# Nanobody swaps against a Fictibacillus kinase

The target is a protein from Fictibacillus annotated as a kinase, and the sequence used may be a single domain of it. Its binding site pairs a loop carrying exposed hydrophobic side chains with a helical surface rich in charges. The binder is a nanobody of 125 residues.

Target sequence: MTEHKKLVLASYKTGQYIGEAEDERNQMVLFKVLAVVSHPWQGDLHNPKQADVPFFQERRALSYGERTWVPIHTIKEYGEKPPEYKESLRTALSNYINKLKEDNSDWAKRSLECLYQLEKDYKFD

Starting nanobody: QVQLQESGGGLVQPGGSLRLSCAASGFTGSIEAMGWFRQAPGKEREFVAASNWRTGKTNYADSVKGRFTISTDNAKNTVYLQMNSLNSGDTAVYYCAANIVERVGEGGARYTIYWGQGTQVTVSS

Structure prediction before any mutation:
């Protein structure tokens, strides 16, 4: 019998991902990342879009094949083939950078600083 | 190596006072903020207080407002926490945290949070 893993769209700490639902326990789903849809927000998740926070954090996207538990009610079925991970990450990051360049807030400026460093870390070329 | 050296913990009776200190050394770049978190046995680490060195703003958790006072000596890269009117709910390991920013060129910056090893505060009835 061939096991068929279900593709899902999931959110994790402001990032959005396509991946496989591998297990389900106690209203949680074990989620394996295959592609990035939206890059995580930078700063403090408890004070979204604010620069004047106790601690401003750089926040990396989940890696290809990384597994995490997410609440079952936060996921949706995904009915298409996922894009290639590295290209999906490049696109998600580029879109987010471009959006933030149009924002004049201190939060956007600090976020861009983090994202330019993360862009180097991701090593697209 | 970045090091955060905490001191000032100990055993105190309810209603008593303690003063914590934390000095940062071995870093490059600049300190954006310093502050304190605490963790009681079996609980998650929780925010206590922070001082933003860029703006001078201070923040406190609701549970400590009016009893705890954060202060800094920026020339010594040091943060202090004056803890008054202590009660059993304040028993925890107290961790110093520093948010340090390094500019890395091409518009990028690395925002990193460093943690001390912790100092025990015990309020015994």
């Amino acid at each position: 019998m061939t096991e068929h893993k279900k593709l899902v769209l999931a959110s994790y700490k402001t990032g959005q991902y396509i991946g496989e639902a591998e297990d389900e326990r106690n209203q949680m789903v074990l989620f394996k990342v295959l592609a990035v849809v939206s890059h995580p927000w930078q700063g403090d998740l408890h004070n979204p879009k604010q620069a004047d926070v106790p601690f401003f954090q750089e926040r990396r996207a989940l890696s290809y094949g990384e597994r995490t538990w997410v609440p079952i009610h936060t996921i949706k079925e995904y009915g298409e083939k996922p894009p290639e991970y590295k290209e999906s990450l490049r696109t998600a990051l580029s879109n987010y950078i471009n959006k933030l360049k149009e924002d004049n807030s201190d939060w956007a400026k600090r976020s861009l600083e983090c994202l330019y460093q993360l862009e180097k870390d991701y090593k697209f070329d | 190596q970045v090091q955060l050296q905490e001191s000032g913990g100990g055993l105190v009776q309810p209603g008593g006072s303690l003063r914590l200190s934390c000095a940062a050394s071995g870093f490059t770049g600049s300190i954006e903020a310093m502050g304190w978190f605490r963790q009681a046995p079996g609980k998650e680490r929780e925010f206590v207080a922070a001082s933003n060195w860029r703006t001078g703003k201070t923040n406190y958790a609701d549970s400590v407002k009016g009893r705890f006072t954060i202060s800094t000596d920026n020339a010594k890269n040091t943060v202090y926490l004056q803890m008054n009117s202590l009660n059993s709910g304040d028993t925890a390991v107290y961790y110093c945290a520093a948010n340090i920013v390094e500019r890395v060129g091409e518009g990028g910056a690395r925002y990193t949070i460093y943690w001390g090893q912790g100092t025990q505060v015990t309020v015994s009835s």

Numbering runs sequentially along each chain, with no antibody scheme. Every structure and effect described here comes from a computed model of the complex, and none is measured.

The target's loop runs from D52 to E58, with P54, F55 and F56 at its center. The helical part contributes R110, E113, C114, Y116, Q117, L118, K120 and D121. The starting nanobody surrounds the loop with framework and CDR residues and lays CDR3 along the helical surface. Both chains have an R110, so each is identified by its chain. Every mutant is made from the working design, the best one so far, and is compared with it.

## N52→R

According to the structural model, N52→R increases binding to the target. The asparagine, in CDR2, only grazes the target's D52 and V53. Arginine forms a salt bridge with the target's D52, hydrogen bonds to that residue's backbone, and lies against D52, V53 and P54. Binder A33 also gains contact with P54.

The likely benefit is that arginine suits both features of this stretch, offering a positive tip to the acid and a long stem to the nonpolar residues beside it. R52 enters the working design.

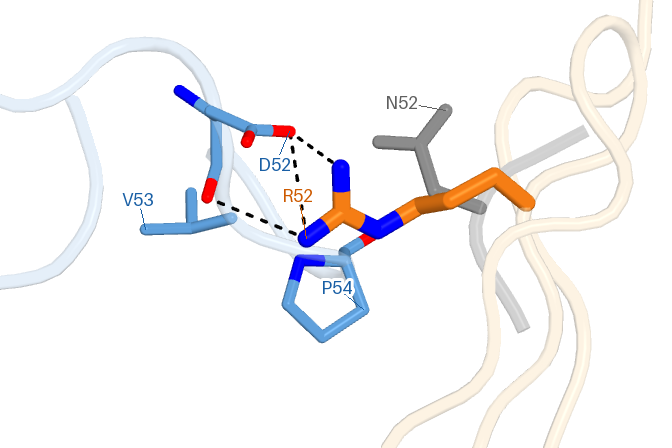
N52→R beside target D52, V53 and P54, with the old side chain in gray, the new one in orange and target residues in blue. Throughout, dashed lines are the polar contacts of just the one model drawn; the text follows the consensus of the predictions, so the two can differ.

## G108→S

Next to the working design, the G108→S mutant is predicted to bind the target better. This CDR3 glycine skims the target's E113, Y116 and Q117. Serine rests against Y116 and Q117 and hydrogen bonds to K120, while binder Y111 gains packing against E113. The backbone of binder G105 loses its own hydrogen bond to K120.

A small polar side chain apparently fills spare room along the helix while keeping the lysine paired. S108 is carried forward.

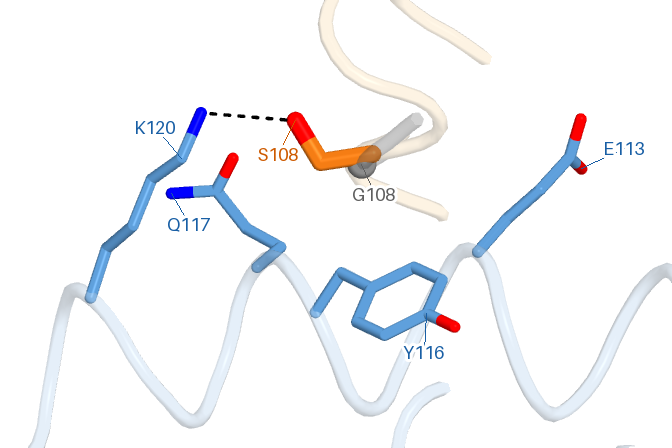
G108→S with target E113, Y116, Q117 and K120.

## N99→D

The N99→D swap seems to hurt predicted binding badly. In the working design, this CDR3 asparagine sits against the target's F55 and hydrogen bonds to the backbone of F56. With aspartate, the model cannot place the nanobody with confidence.

The two side chains are nearly the same size, so the chemistry is the likely cause. Aspartate has no amide hydrogen to donate, and it brings a charge next to aromatic rings, where shedding water is costly. N99 stays.

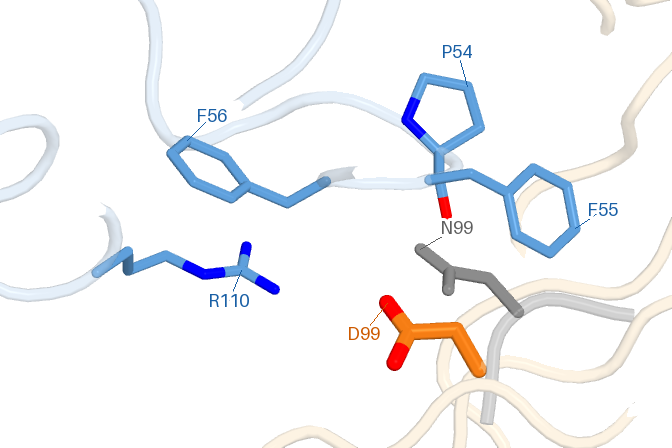
N99→D with target P54, F55, F56 and R110.

## R103→E

Of the working design and the R103→E mutant, the working design is by far the better predicted binder. Binder R103, in CDR3, forms a salt bridge with the target's E113, whereas glutamate makes no lasting contact. Binder S108 also comes away from Y116 and Q117, and N99 shifts its hydrogen bond from the backbone of F56 to that of P54.

Losing the charge pair appears to unsettle other parts of CDR3. Repulsion from E113 could contribute, but this mutant cannot separate the two effects. The swap is dropped.

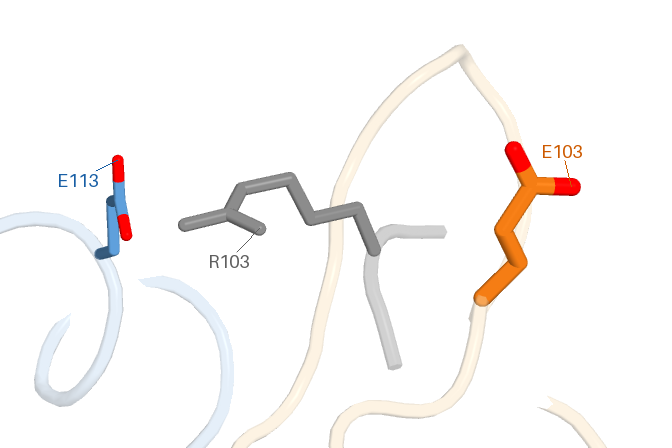
R103→E with target E113.

## R103→M

R103→M may render the binder far less potent at binding the target than the working design. Methionine is long and flexible but uncharged, and it too finds no stable partner. The same secondary changes follow: binder S108 leaves Y116 and Q117, and N99 bonds to the backbone of P54 instead of F56.

Since a neutral residue also does badly, repulsion is not needed to explain the glutamate result. The missing salt bridge to E113 fits both, and R103 is kept.

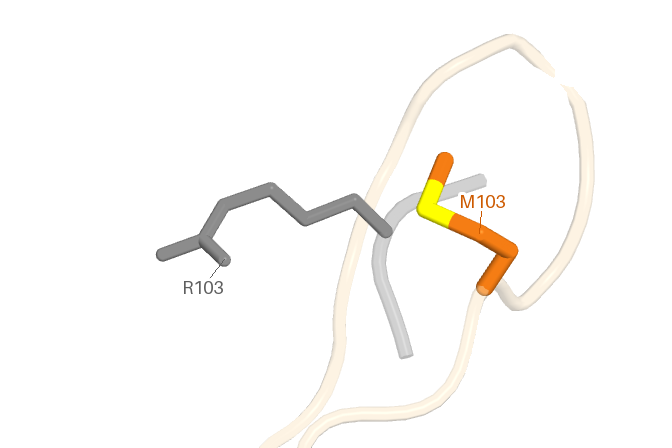
R103→M, with the old binder laid onto the new pose and no target residue near enough to draw.

## Y111→F

The Y111→F form of the binder is expected to grip the target less tightly. This CDR3 tyrosine spans both halves of the site, touching the target's F56, R110, E113 and C114 and hydrogen bonding to E113. Phenylalanine keeps the contacts with F56, R110 and C114 but loses both the bond and the packing at E113.

Only the hydroxyl is removed, which suggests that its link to the acid adds to what the ring provides. The working design keeps tyrosine.

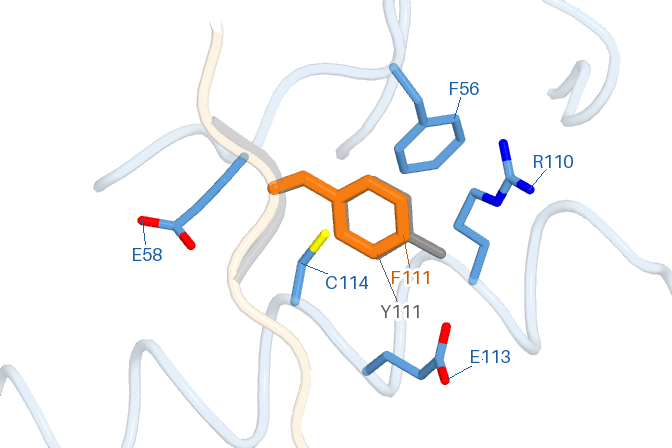
Y111→F with target F56, E58, R110, E113 and C114.

## R110→L

In the structural model, R110→L sharply decreases binding to the target. The binder's R110, in CDR3, forms salt bridges with both E58 on the target's loop and D121 on its helix, and runs alongside Q117. The leucine mutant yields no reliable binding mode.

Leucine is shorter and cannot pair with either acid, so the swap probably removes a tie between the two halves of the site. Arginine remains.

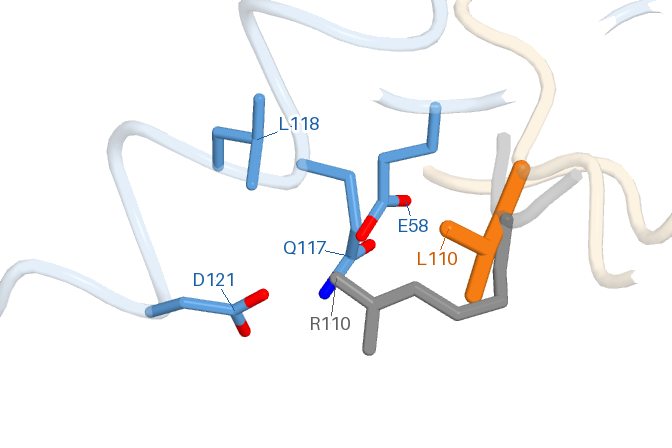
Binder R110→L, laid onto the earlier design's pose, with target E58, Q117, L118 and D121.

## Y111→S

Compared with the working design, the Y111→S mutant is predicted to bind far worse, and its position on the target becomes uncertain. Serine retains a hydroxyl, but on a side chain probably too short to reach the target's E113 or to fill the space among its F56, R110 and C114.

The loss is larger than with phenylalanine, implying that the hydroxyl is useful only with a ring to carry it into place. The swap is set aside.

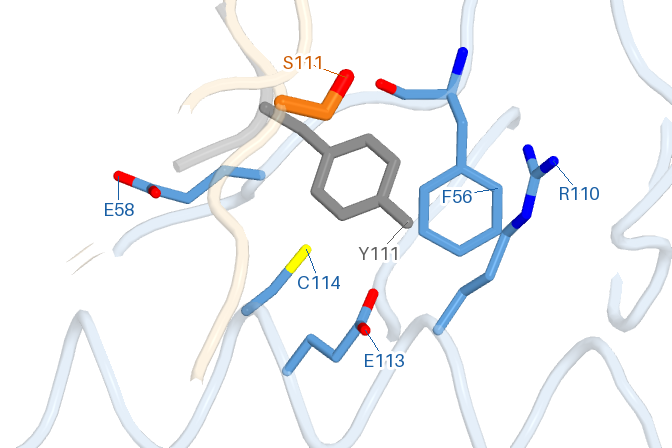
Y111→S, laid onto the earlier design's pose, with target F56, E58, R110, E113 and C114.

## G107→M

The G107→M swap appears to do heavy damage to predicted binding. The CDR3 glycine lies at the edge of the target's L112, E113 and Y116, touching them only lightly. Methionine establishes no consistent contact, and binder Y111 loses its packing against E113.

These small changes do not explain so large a drop. The loop may need a backbone shape that favors glycine, or may lack room for a long side chain. G107 is retained.

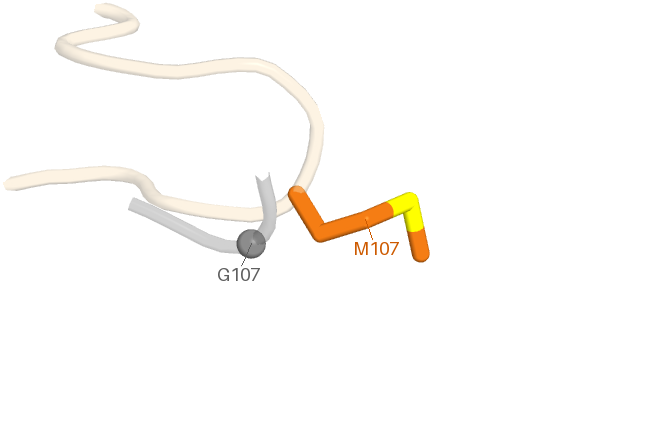
G107→M, with the old binder laid onto the new pose and no target residue within drawing range.

## Y111→L

Between the working design and the Y111→L mutant, the prediction strongly favors the working design. Tyrosine's contacts with the target's F56, R110, E113 and C114 give way to a complex the model cannot settle on.

Leucine is hydrophobic, but it is branched, shorter and unable to hydrogen bond through its side chain. Taken together, the swaps here suggest that the flat aromatic ring matters most and the hydroxyl adds to it. Y111 stays.

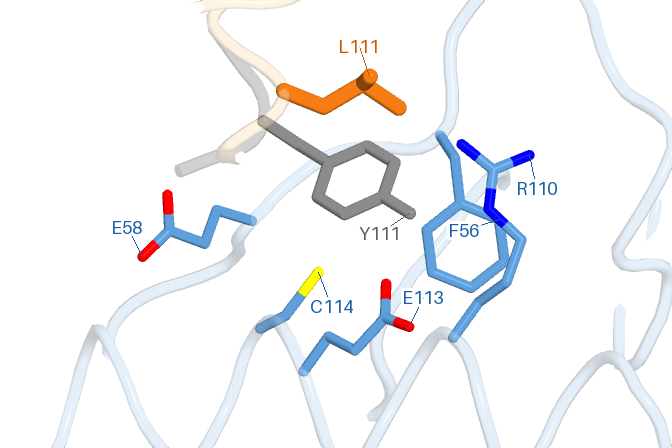
Y111→L with target F56, E58, R110, E113 and C114.

## M34→S

M34→S may make the binder less potent than the working design, as modelled. Both methionine and serine at this CDR1 position only brush the target's F55. The one contact lost is elsewhere, between binder Y111 and target E113.

The direct contacts offer little explanation. This methionine usually points into a nanobody's core, so shrinking it could weaken the support beneath the binding loops. M34 is kept.

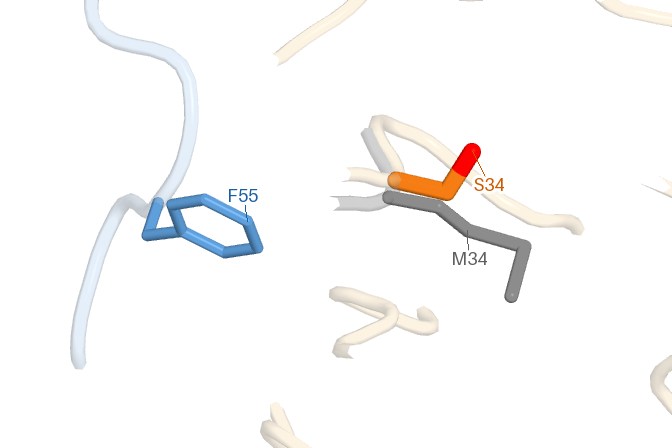
M34→S with target F55.

## N99→R

The N99→R form is predicted to hold the target far less tightly. The asparagine's contact with target F55 and its bond to the F56 backbone are replaced by no dependable arrangement at all.

Arginine can donate hydrogen bonds, but it is much larger and is charged. With both aspartate and arginine faring badly, a reasonable inference is that this spot beside the phenylalanines tolerates neither sign of charge. The working design is unchanged.

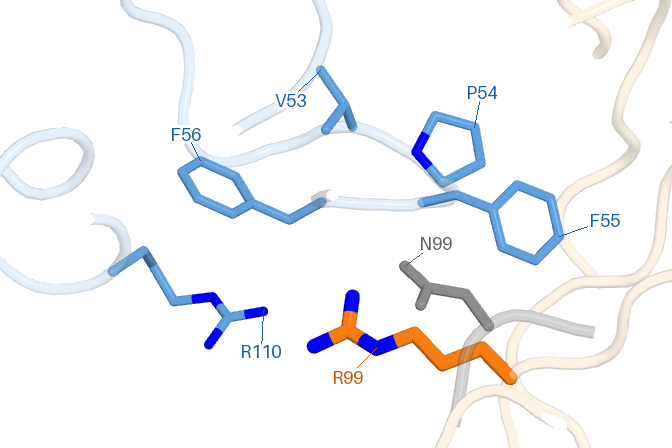
N99→R with target V53, P54, F55, F56 and R110.

## N99→L

The structural model indicates that N99→L increases binding to the target. Leucine gives up the hydrogen bond to the target's backbone but nestles against both F55 and F56. Binder Y111 also gains hydrogen bonds, one from its backbone to target E58 and another to target R110.

Leucine is close to asparagine in size and is nonpolar, which plausibly suits the two rings. The backbone bond is evidently dispensable, so charge is the better explanation for the aspartate and arginine results. L99 joins the working design.

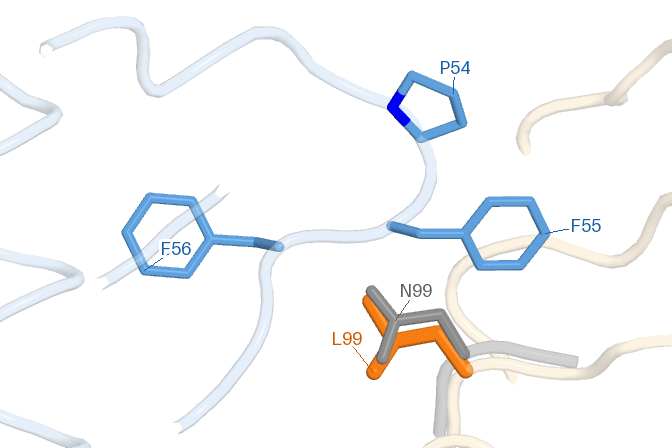
N99→L with target P54, F55 and F56.

## A109→Y

Next to the working design, the A109→Y mutant is expected to bind much worse. The CDR3 alanine sits snugly against the target's E113, and the two share a backbone-to-backbone hydrogen bond. Tyrosine loses both interactions and merely grazes Q117.

The disturbance spreads. Binder E32 loses its salt bridge with target R110, binder R52 its packing against D52, and L99 its contact with F56, although A33 gains contact with F55. The ring is probably too large for a place where the two backbones meet. A109 remains.

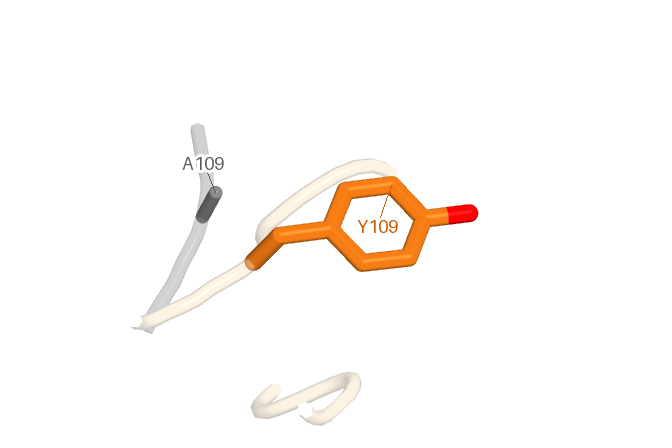
A109→Y, with the old binder laid onto the new pose and no target residue close enough to show.

## V104→G

The V104→G swap seems to help predicted binding. The CDR3 valine makes only glancing contact with the target's Q117 and K120, and glycine keeps just a light touch on K120. Next door, binder G105 recovers the backbone hydrogen bond to K120 that it lost with G108→S.

Removing a branched side chain may let the loop bend so that G105 and S108 can both engage the lysine. G104 is carried forward.

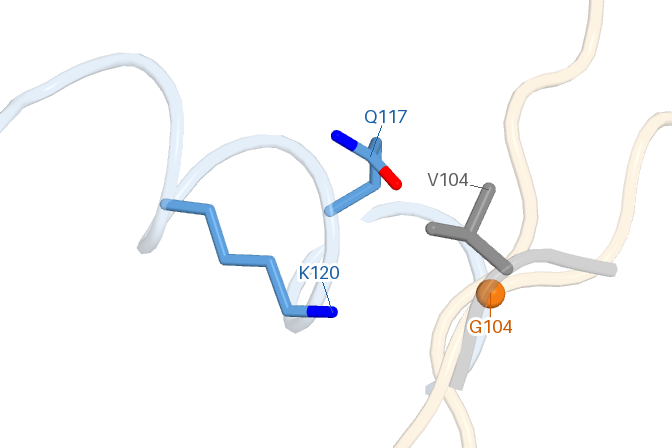
V104→G with target Q117 and K120.

## The resulting design

The best design overall is N52→R + N99→L + V104→G + G108→S. Its predicted binding is far better than that of the starting nanobody, and its modelled interface is confident.

Final nanobody: QVQLQESGGGLVQPGGSLRLSCAASGFTGSIEAMGWFRQAPGKEREFVAASRWRTGKTNYADSVKGRFTISTDNAKNTVYLQMNSLNSGDTAVYYCAALIVERGGEGSARYTIYWGQGTQVTVSS

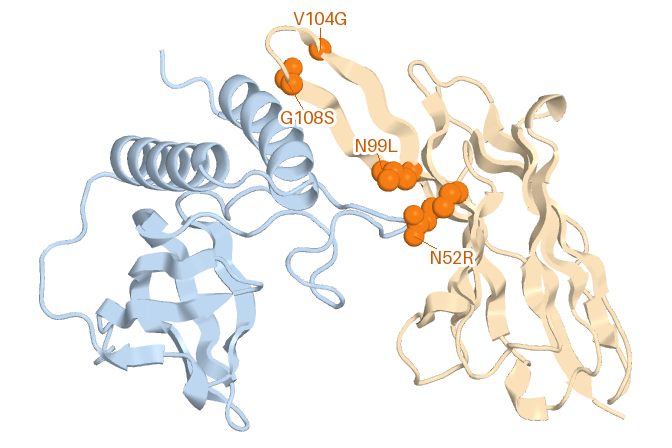
The whole final complex, with the target in pale blue, the binder in pale orange and the side chains that differ from the start as orange spheres.

## What this target wants from a binder

At the target's P54, F55 and F56, the predictions favor a nonpolar cover. Binder L99 meets both phenylalanines, and A33, F37, A50, A97 and I113 complete the surface, though those positions are untested. Tyrosine is preferred at binder position 111, where its ring joins the loop to the helix and its hydroxyl reaches E113.

Around that center, the predictions favor arginines facing the target's acids: binder R52 for D52, R103 for E113, and R110 for E58 and D121. Along the helix they favor small residues, with glycine at binder positions 104 and 107, serine at 108 and alanine at 109, which appear to let CDR3 lie close and hydrogen bond to E113 and K120.

The modelled results argue against a charge at binder position 99, loss of the positive charge at 103 or 110, a nonaromatic residue at 111, and bulk at 107 or 109. They also favor keeping M34, even though it has almost no contact with the target.